# Side-chain recognition between a nanobody and a bacterial dual OB domain

The starting design is a nanobody (VHH) that rests against a loop and the neighboring strands of its target, a bacterial dual OB-containing domain protein. All structures and binding effects described here are computed rather than measured.

Target sequence: MAYVKRIVCLANSCKPRGRCIAGKEMLATGEYGGWIRAVSARSTAEVSLFECEYRDGTIPVLMDIIDVPMRFAAPQDHQTENHVIDIGRWMKRGRLSWDELEELCEQPESIWINSDHTNQGQYDCISREEAATLGNSLMLIHKKDFTVEVTSRIWDGVRSRTYRGKFDHNGAHYNLSVTDPVVRDVFQEHKEGDYPLKDVYLCISLTEPYKEDGRCHKLVAAVIGNPPLRA

Starting nanobody: QVQLVESGGGLVQPGGSLRLSCAASGFTFDEYIMNWVRQPPGKGLEWVSDITGRRRIKTYVDSVEGRFTIIRDNDKKMVYLQMTSLKTEDTAVYYCAKDIWTNGKIVLQHEGQGTQVTVSS

Predicted starting complex, target first:
């Protein structure tokens, strides 16, 4: 049976054919519920720009309150928050204020399991088997200190820029890939180096296993600052 | 059985004010978003405003923002729409509703007769 979910948009990251859009449900009471990840029925699951477009031709930005038409819940392993979108226009209903973000935060002891890392990262991935023990794939955390690291890398002979987020949490140092397109837009013309940010909220996501290494990756899907990050 | 009864409409000049009321019964009122929806002459339904149950978080269509205020009284099971600075384009039959979404369209699942608001010089 079709339904509508009202969500506060807390992630809107790029994928090859669209967007990964997620947020916390605003219940009919006005209280906040759990995480919702908006997915398409396609095998790649991303939502196209056309599918998430508002009436005025714009797409959701972080902190938008959105009514999203949905068909059914479609949990997939640790990504238990998945709901398949329905045909229909997404409706902007308002915006969350900065002062309200703390209410939406989780207070995890660690960012899932701290067992593994990629060559470039720290505590940035876990095995498929470890992920299968989890019941979630999204969290919002508040960090007083967060660093965007801008570097270049060579993969398969191709130079590209990379954006990583560095922060401490409960005595552990994390170095995670950043997939927030606003971060890329802001820092695309910056020199390589470390760029500290103060007092930010981070949406962290845990992926399906990557084809390349078979591991689930921890990503910074959104960096929410005040004032908002702008290029 | 869900019942929603609108009242408070009337004829008013541009710039005027009206307060619409909606009496609700037959459901757990403070657990639902309550909506105001309007139907202008010769047009389809358009959403105007809604308000969440316990926390009373309010939202409005852009064209009425700053002019209309939605209010709920959960003890009396009432929803109000305080309208000010009325314009001729606000002329419509106004309905209150609790469940309005079906397939991306507005459908009144439980409706009264609505209340007519006419803004004319």
């Amino acid at each position: 049976m079709a339904y509508v979910k009202r969500i506060v948009c807390l992630a809107n990251s790029c994928k090859p054919r669209g967007r990964c859009i997620a947020g916390k449900e605003m219940l009919a009471t006005g209280e906040y519920g759990g995480w919702i990840r908006a997915v398409s029925a396609r095998s790649t699951a991303e939502v196209s720009l056309f599918e998430c477009e508002y009436r005025d031709g714009t797409i959701p930005v972080l902190m938008d309150i959105i009514d999203v038409p949905m068909r059914f819940a479609a949990p997939q392993d640790h990504q238990t928050e998945n709901h398949v979108i329905d045909i229909g226009r997404w409706m902007k209903r308002g915006r969350l204020s900065w002062d309200e973000l703390e209410e939406l935060c989780e207070q995890p002891e660690s960012i899932w399991i701290n067992s593994d890392h990629t060559n470039q990262g720290q505590y940035d991935c876990i095995s498929r088997e470890e992920a299968a023990t989890l019941g979630n794939s999204l969290m919002l955390i508040h960090k007083k200190d967060f660093t965007v690291e801008v570097t270049s890398r060579i993969w398969d002979g191709v130079r590209s820029r990379t954006y990583r987020g560095k922060f401490d949490h409960n005595g552990a140092h994390y170095n995670l890939s950043v997939t927030d397109p606003v971060v890329r837009d802001v820092f695309q013309e910056h020199k390589e180096g470390d760029y500290p940010l103060k007092d930010v909220y981070l949406c962290i996501s845990l992926t399906e296993p990557y084809k390349e290494d078979g591991r689930c990756h921890k990503l910074v899907a959104a960096v929410i600052g005040n004032p908002p990050l702008r290029a | 059985q869900v019942q929603l009864v609108e009242s408070g409409g009337g004829l008013v000049q541009p710039g005027g004010s009206l307060r619409l009321s909606c009496a609700a019964s037959g459901f757990t009122f403070d657990e639902y978003i309550m909506n105001w929806v309007r139907q202008p002459p010769g047009k389809g339904l358009e959403w105007v405003s809604d308000i969440t149950g316990r926390r009373r978080i309010k939202t409005y269509v852009d064209s009425v923002e700053g002019r209309f205020t939605i209010i709920r009284d959960n003890d009396k099971k009432m929803v109000y729409l305080q309208m000010t600075s009325l314009k001729t384009e606000d002329t419509a039959v106004y309905y209150c509703a609790k469940d309005i979404w079906t397939n991306g369209k507005i459908v009144l699942q439980h409706e009264g007769q609505g209340t007519q608001v006419t803004v004319s010089s």

Numbering runs sequentially along each chain, without an antibody scheme. Binder G53, R54 and R55 form backbone hydrogen bonds with A28 and T29 in the target loop, while binder I33, T52 and I57 pack around it. On the strands, target R93 meets binder W47, T59 and W101. Salt bridges join binder D50 to target R6 and binder R55 to target E103.

Each variant is compared with the parent sequence, meaning the best design up to that point.

## T59W

Binder T59 lies against target R93. Replacing it with tryptophan is predicted to be neutral, and threonine stays. The indole reaches target R6, M26, I65 and R93 and donates a hydrogen bond to the R93 backbone. Meanwhile, binder W101 trades target M91 for A2. The cost of accommodating the large ring may cancel the added contacts.

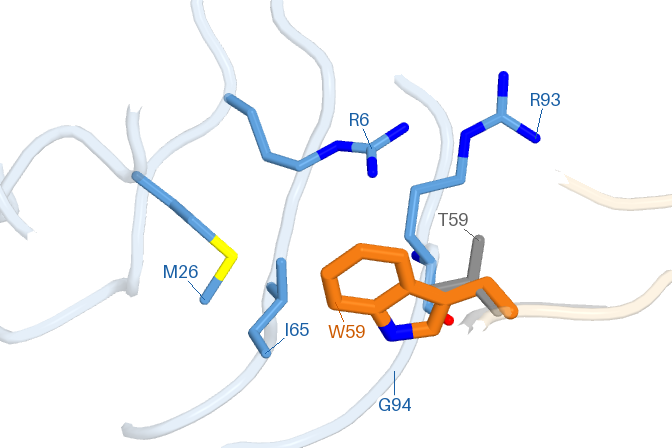
T59W beside target R6, M26, I65 and R93, with the old side chain gray, the new one orange and target residues blue. In every panel, a dashed line is a polar contact in that particular model; only those that persist from model to model count as bonds in the text.

## T59E

The same threonine next to target R93 becomes glutamate. The modelled interface deteriorates, and the change is dropped. No reliable binding geometry emerges, despite the nearby arginine. One possible reason is that a partly buried carboxylate loses more in hydration than it recovers by pairing.

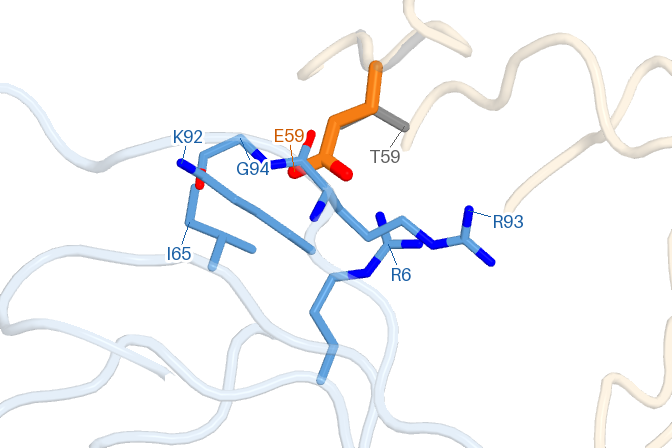
T59E overlaid on the parent pose, near target R6, I65 and R93.

## Y32W

Binder Y32, which only grazes target A28, is enlarged to tryptophan. The predicted effect is negative, so tyrosine remains. The variant cannot be placed with confidence, and the marginal original contact does little to explain why.

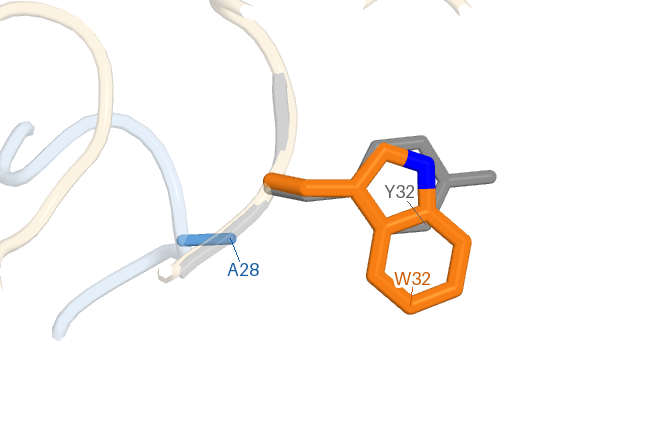
Y32W overlaid on the parent pose, with target A28.

## D50Y

Tyrosine replaces binder D50, the salt-bridge partner of target R6. This change is predicted to be deleterious and is set aside. The complex has no well-defined arrangement, plausibly because a bulky neutral ring cannot complement the arginine as the short carboxylate does.

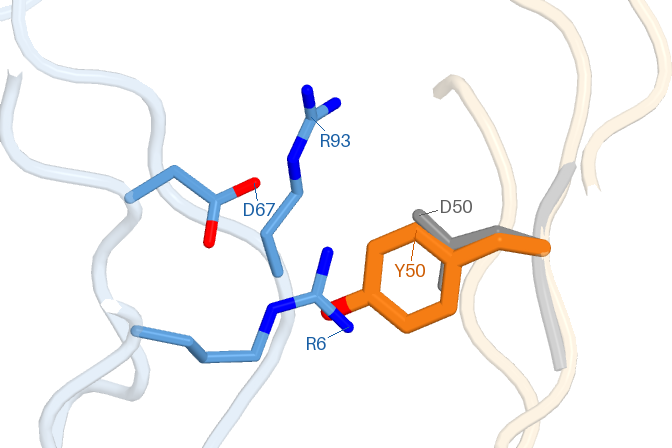
D50Y superimposed on the parent pose, among target R6, D67 and R93.

## W101F

Binder W101 contacts target V4, M91 and R93. With phenylalanine in its place, the modelled interface improves, and W101F enters the parent sequence. F101 makes no persistent contact with the target, so new packing does not account for the gain. The smaller ring may let the rest of the binding face settle more easily.

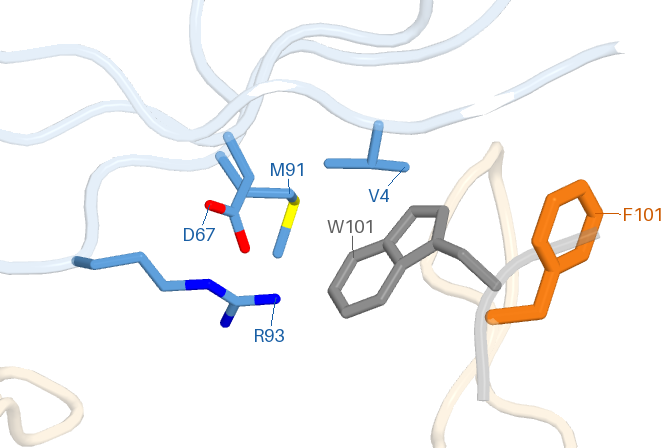
W101F with target V4, D67, M91 and R93.

## I33T

Binder I33, resting on target A28, changes to threonine. The predicted effect is strongly negative, and isoleucine is kept. The nanobody's placement becomes uncertain. Threonine preserves the branching but is shorter and more polar, which probably makes it a poor partner for the alanine methyl group.

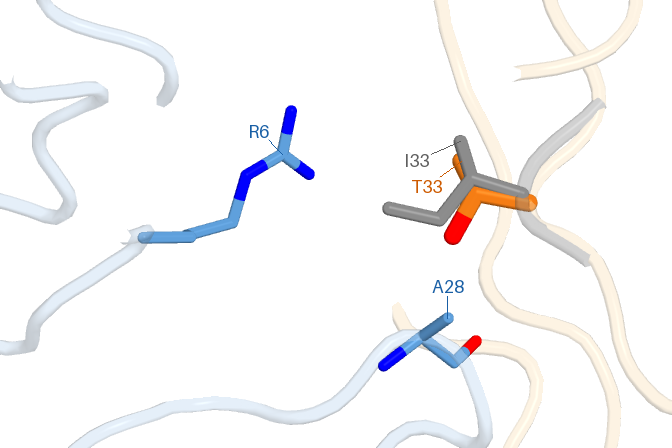
I33T overlaid on the parent pose, near target R6 and A28.

## I33L

Leucine takes the place of the same isoleucine against target A28. The modelled interface is essentially unchanged, and the parent sequence keeps I33. L33 also packs against A28, suggesting that aliphatic volume matters more here than the position of the branch.

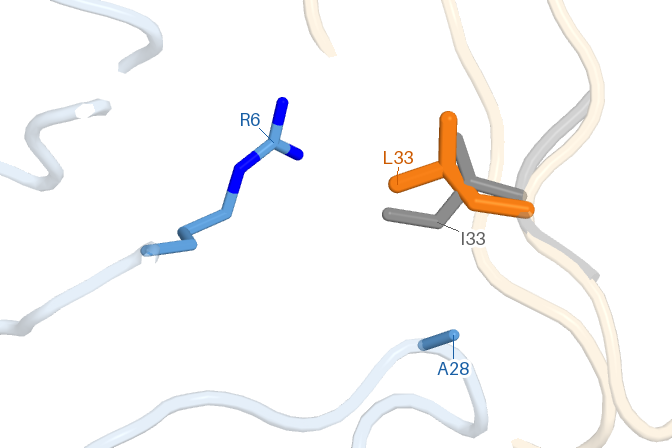
I33L beside target R6 and A28.

## N103H

Binder N103 brushes target D86, I87 and G88. A change to histidine is predicted to be neutral and is not adopted. H103 skims target A2, D86 and G88, so one loose polar contact appears to substitute for another at the rim.

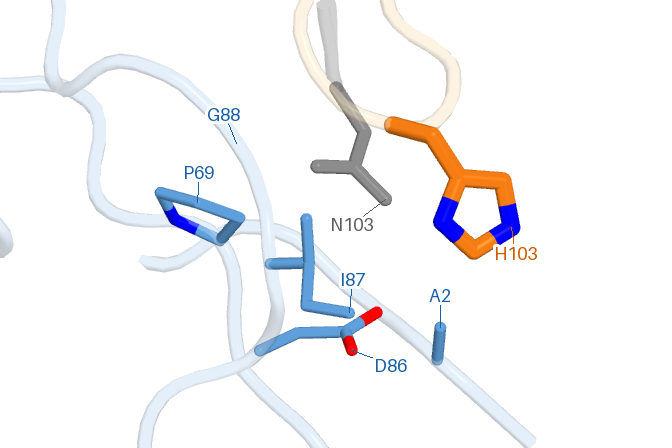
N103H with target A2, D86, I87 and G88.

## I33Y

Tyrosine is introduced where binder I33 meets target A28. The modelled interface deteriorates sharply, and I33 again stays. No dependable docking arrangement is found, and the ring may be too large for the space. Together, the substitutions here point to a need for a medium-sized, nonpolar side chain.

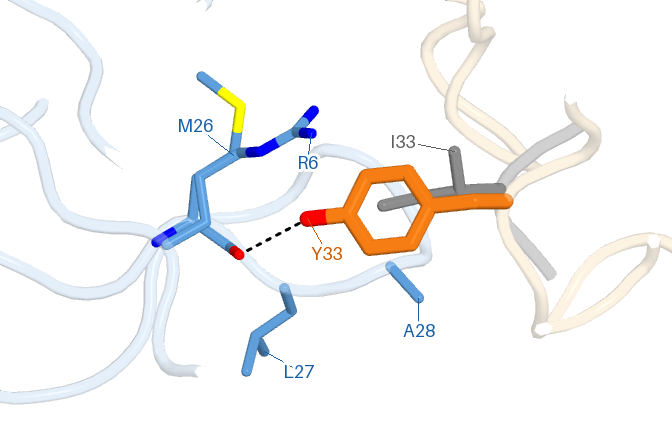
I33Y among target R6, M26, L27 and A28.

## E31I

Binder E31, in light contact with target A28 and T29, becomes isoleucine. The change is predicted to be strongly deleterious and is discarded. The binding geometry is left unresolved, an effect that such faint contacts do not explain. A branched hydrophobic residue might disturb the conformation or solvation of this binder loop.

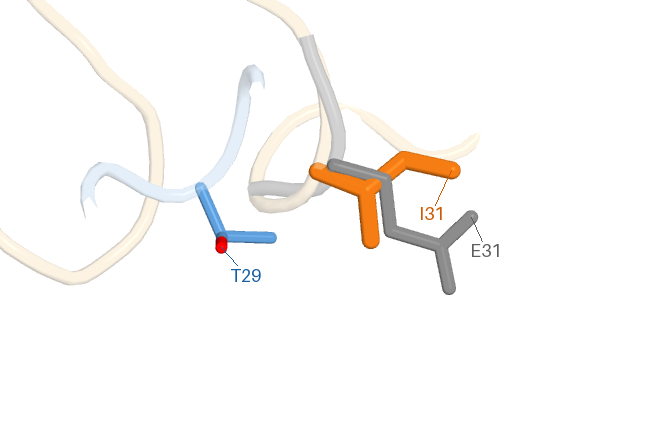
E31I superimposed on the parent pose, near target T29.

## I57F

Binder I57 sits against target M26 and G30, and is changed to phenylalanine. The predicted effect is strongly positive, and I57F joins W101F in the parent sequence.

F57 keeps target M26, gives up G30 and reaches I65 and R93. Binder R55 also gains a salt bridge to target E100 while losing its packing against target E31. The flat ring probably suits the surface formed by methionine, isoleucine and arginine side chains on the strands, and the new ion pair may contribute as well.

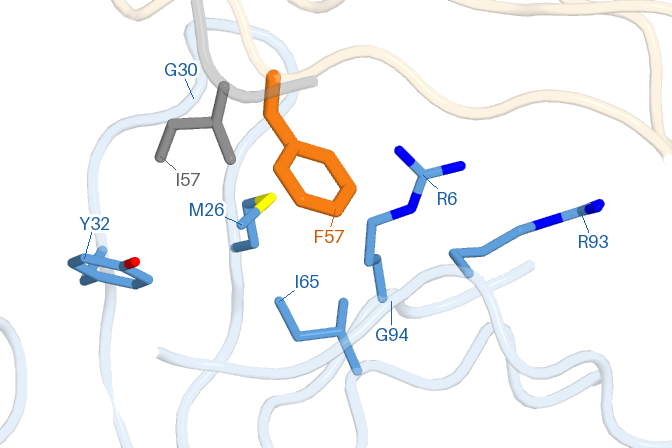
I57F with target M26, G30, I65 and R93.

## G104D

Binder G104 has no lasting contact with the target. When it becomes aspartate, the modelled interface deteriorates, so glycine is retained. D104 just reaches target G88 and R89, and the bridge from binder R55 to target E100 disappears. Losing glycine's backbone freedom may shift how the nanobody sits.

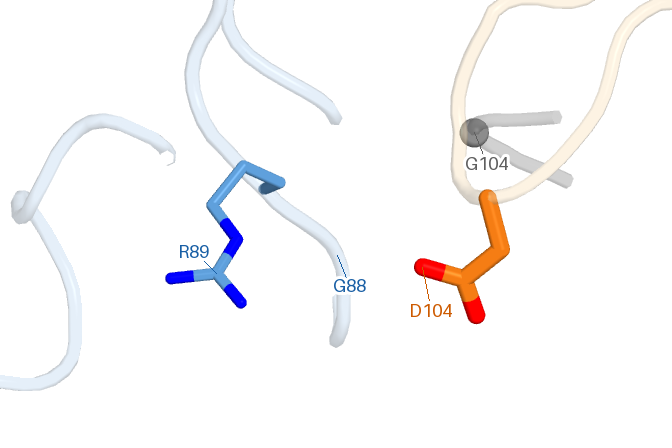
G104D near target G88 and R89, with the parent binder overlaid on the variant's pose.

## Y32W in the W101F+I57F background

Tryptophan again replaces binder Y32 at the edge of target A28, now in the updated parent sequence. The predicted effect is strongly negative, and the change is not kept. Once more the complex lacks a trustworthy geometry. A loss in both backgrounds suggests that tyrosine helps shape the binder's own loop, although the contacts cannot establish this.

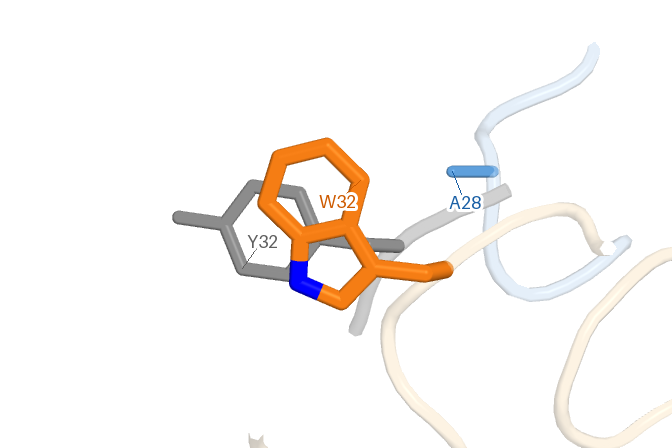
Y32W beside target A28.

## D30L

Binder D30 makes glancing contact with target T29 and is changed to leucine. The modelled interface deteriorates greatly, leaving aspartate in place. L30 touches T29 just as lightly, but binder R55 loses its bridge to target E100 and returns to target E31. The harm therefore seems indirect, perhaps arising from a shift in the binder loops.

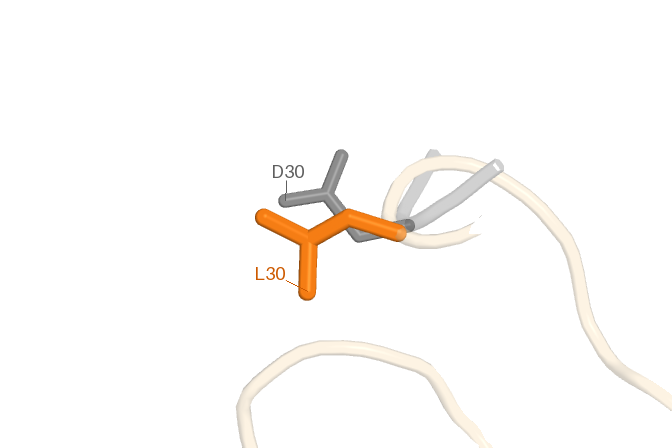
Close-up of D30L, with no target residue near enough to be drawn.

## T59A

Binder T59, still against target R93, is trimmed to alanine. This change is predicted to be beneficial and is carried forward. A59 maintains the R93 contact with only a methyl group. A preference for compact, nonpolar residues would fit the whole series: glutamate adds charge, while tryptophan, tested in the starting background, offers packing at the price of bulk.

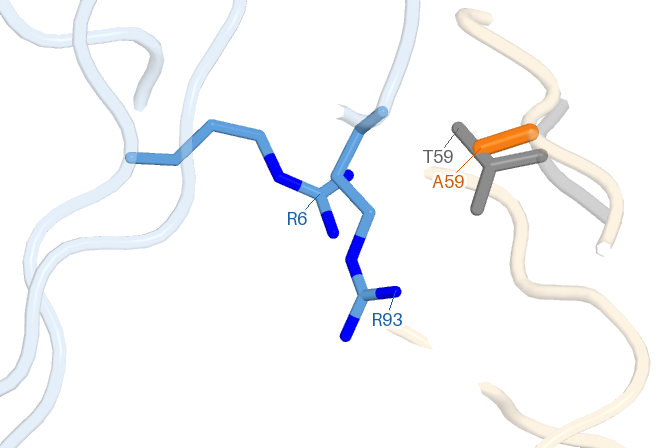
T59A with target R6 and R93.

## W101F+I57F+T59A

The best design overall combines these three changes. Its modelled interface is greatly improved over the starting one, although confidence in the predicted structure is moderate.

Final nanobody: QVQLVESGGGLVQPGGSLRLSCAASGFTFDEYIMNWVRQPPGKGLEWVSDITGRRRFKAYVDSVEGRFTIIRDNDKKMVYLQMTSLKTEDTAVYYCAKDIFTNGKIVLQHEGQGTQVTVSS

The backbone hydrogen bonds to the target loop persist. Binder R54 now forms a salt bridge with target E31, and binder R55 pairs with target E100 and E103. Binder D50 retains its bridge to target R6 but also lies near the like charge of target D67.

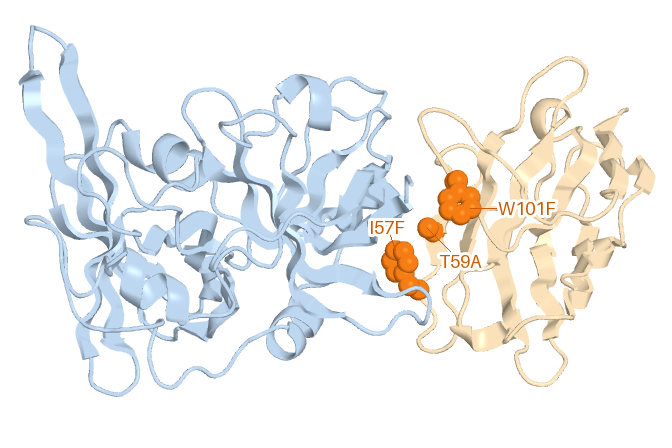
The whole final complex, with the target pale blue, the binder pale orange and the side chains of W101F+I57F+T59A as orange spheres.

## What this target wants from a binder

The predictions favor a binder whose residues 53 to 55 hydrogen-bond through their backbone to target A28 and T29, supported by T52 and by isoleucine or leucine at position 33. On the strands, they favor phenylalanine at binder position 57 against target M26, I65 and R93, with binder W47 and a small alanine at 59 also meeting R93. Complementary charges complete the site: binder D50 faces target R6, and binder arginines 54 and 55 face the target glutamates. At binder position 101, phenylalanine is preferred to tryptophan even though it touches less.

The predictions disfavor threonine or tyrosine at binder position 33, tyrosine at 50, and acidic residues at 59 or 104. They also favor keeping binder D30, E31 and Y32, where more hydrophobic replacements are costly even though the original side chains scarcely reach the target.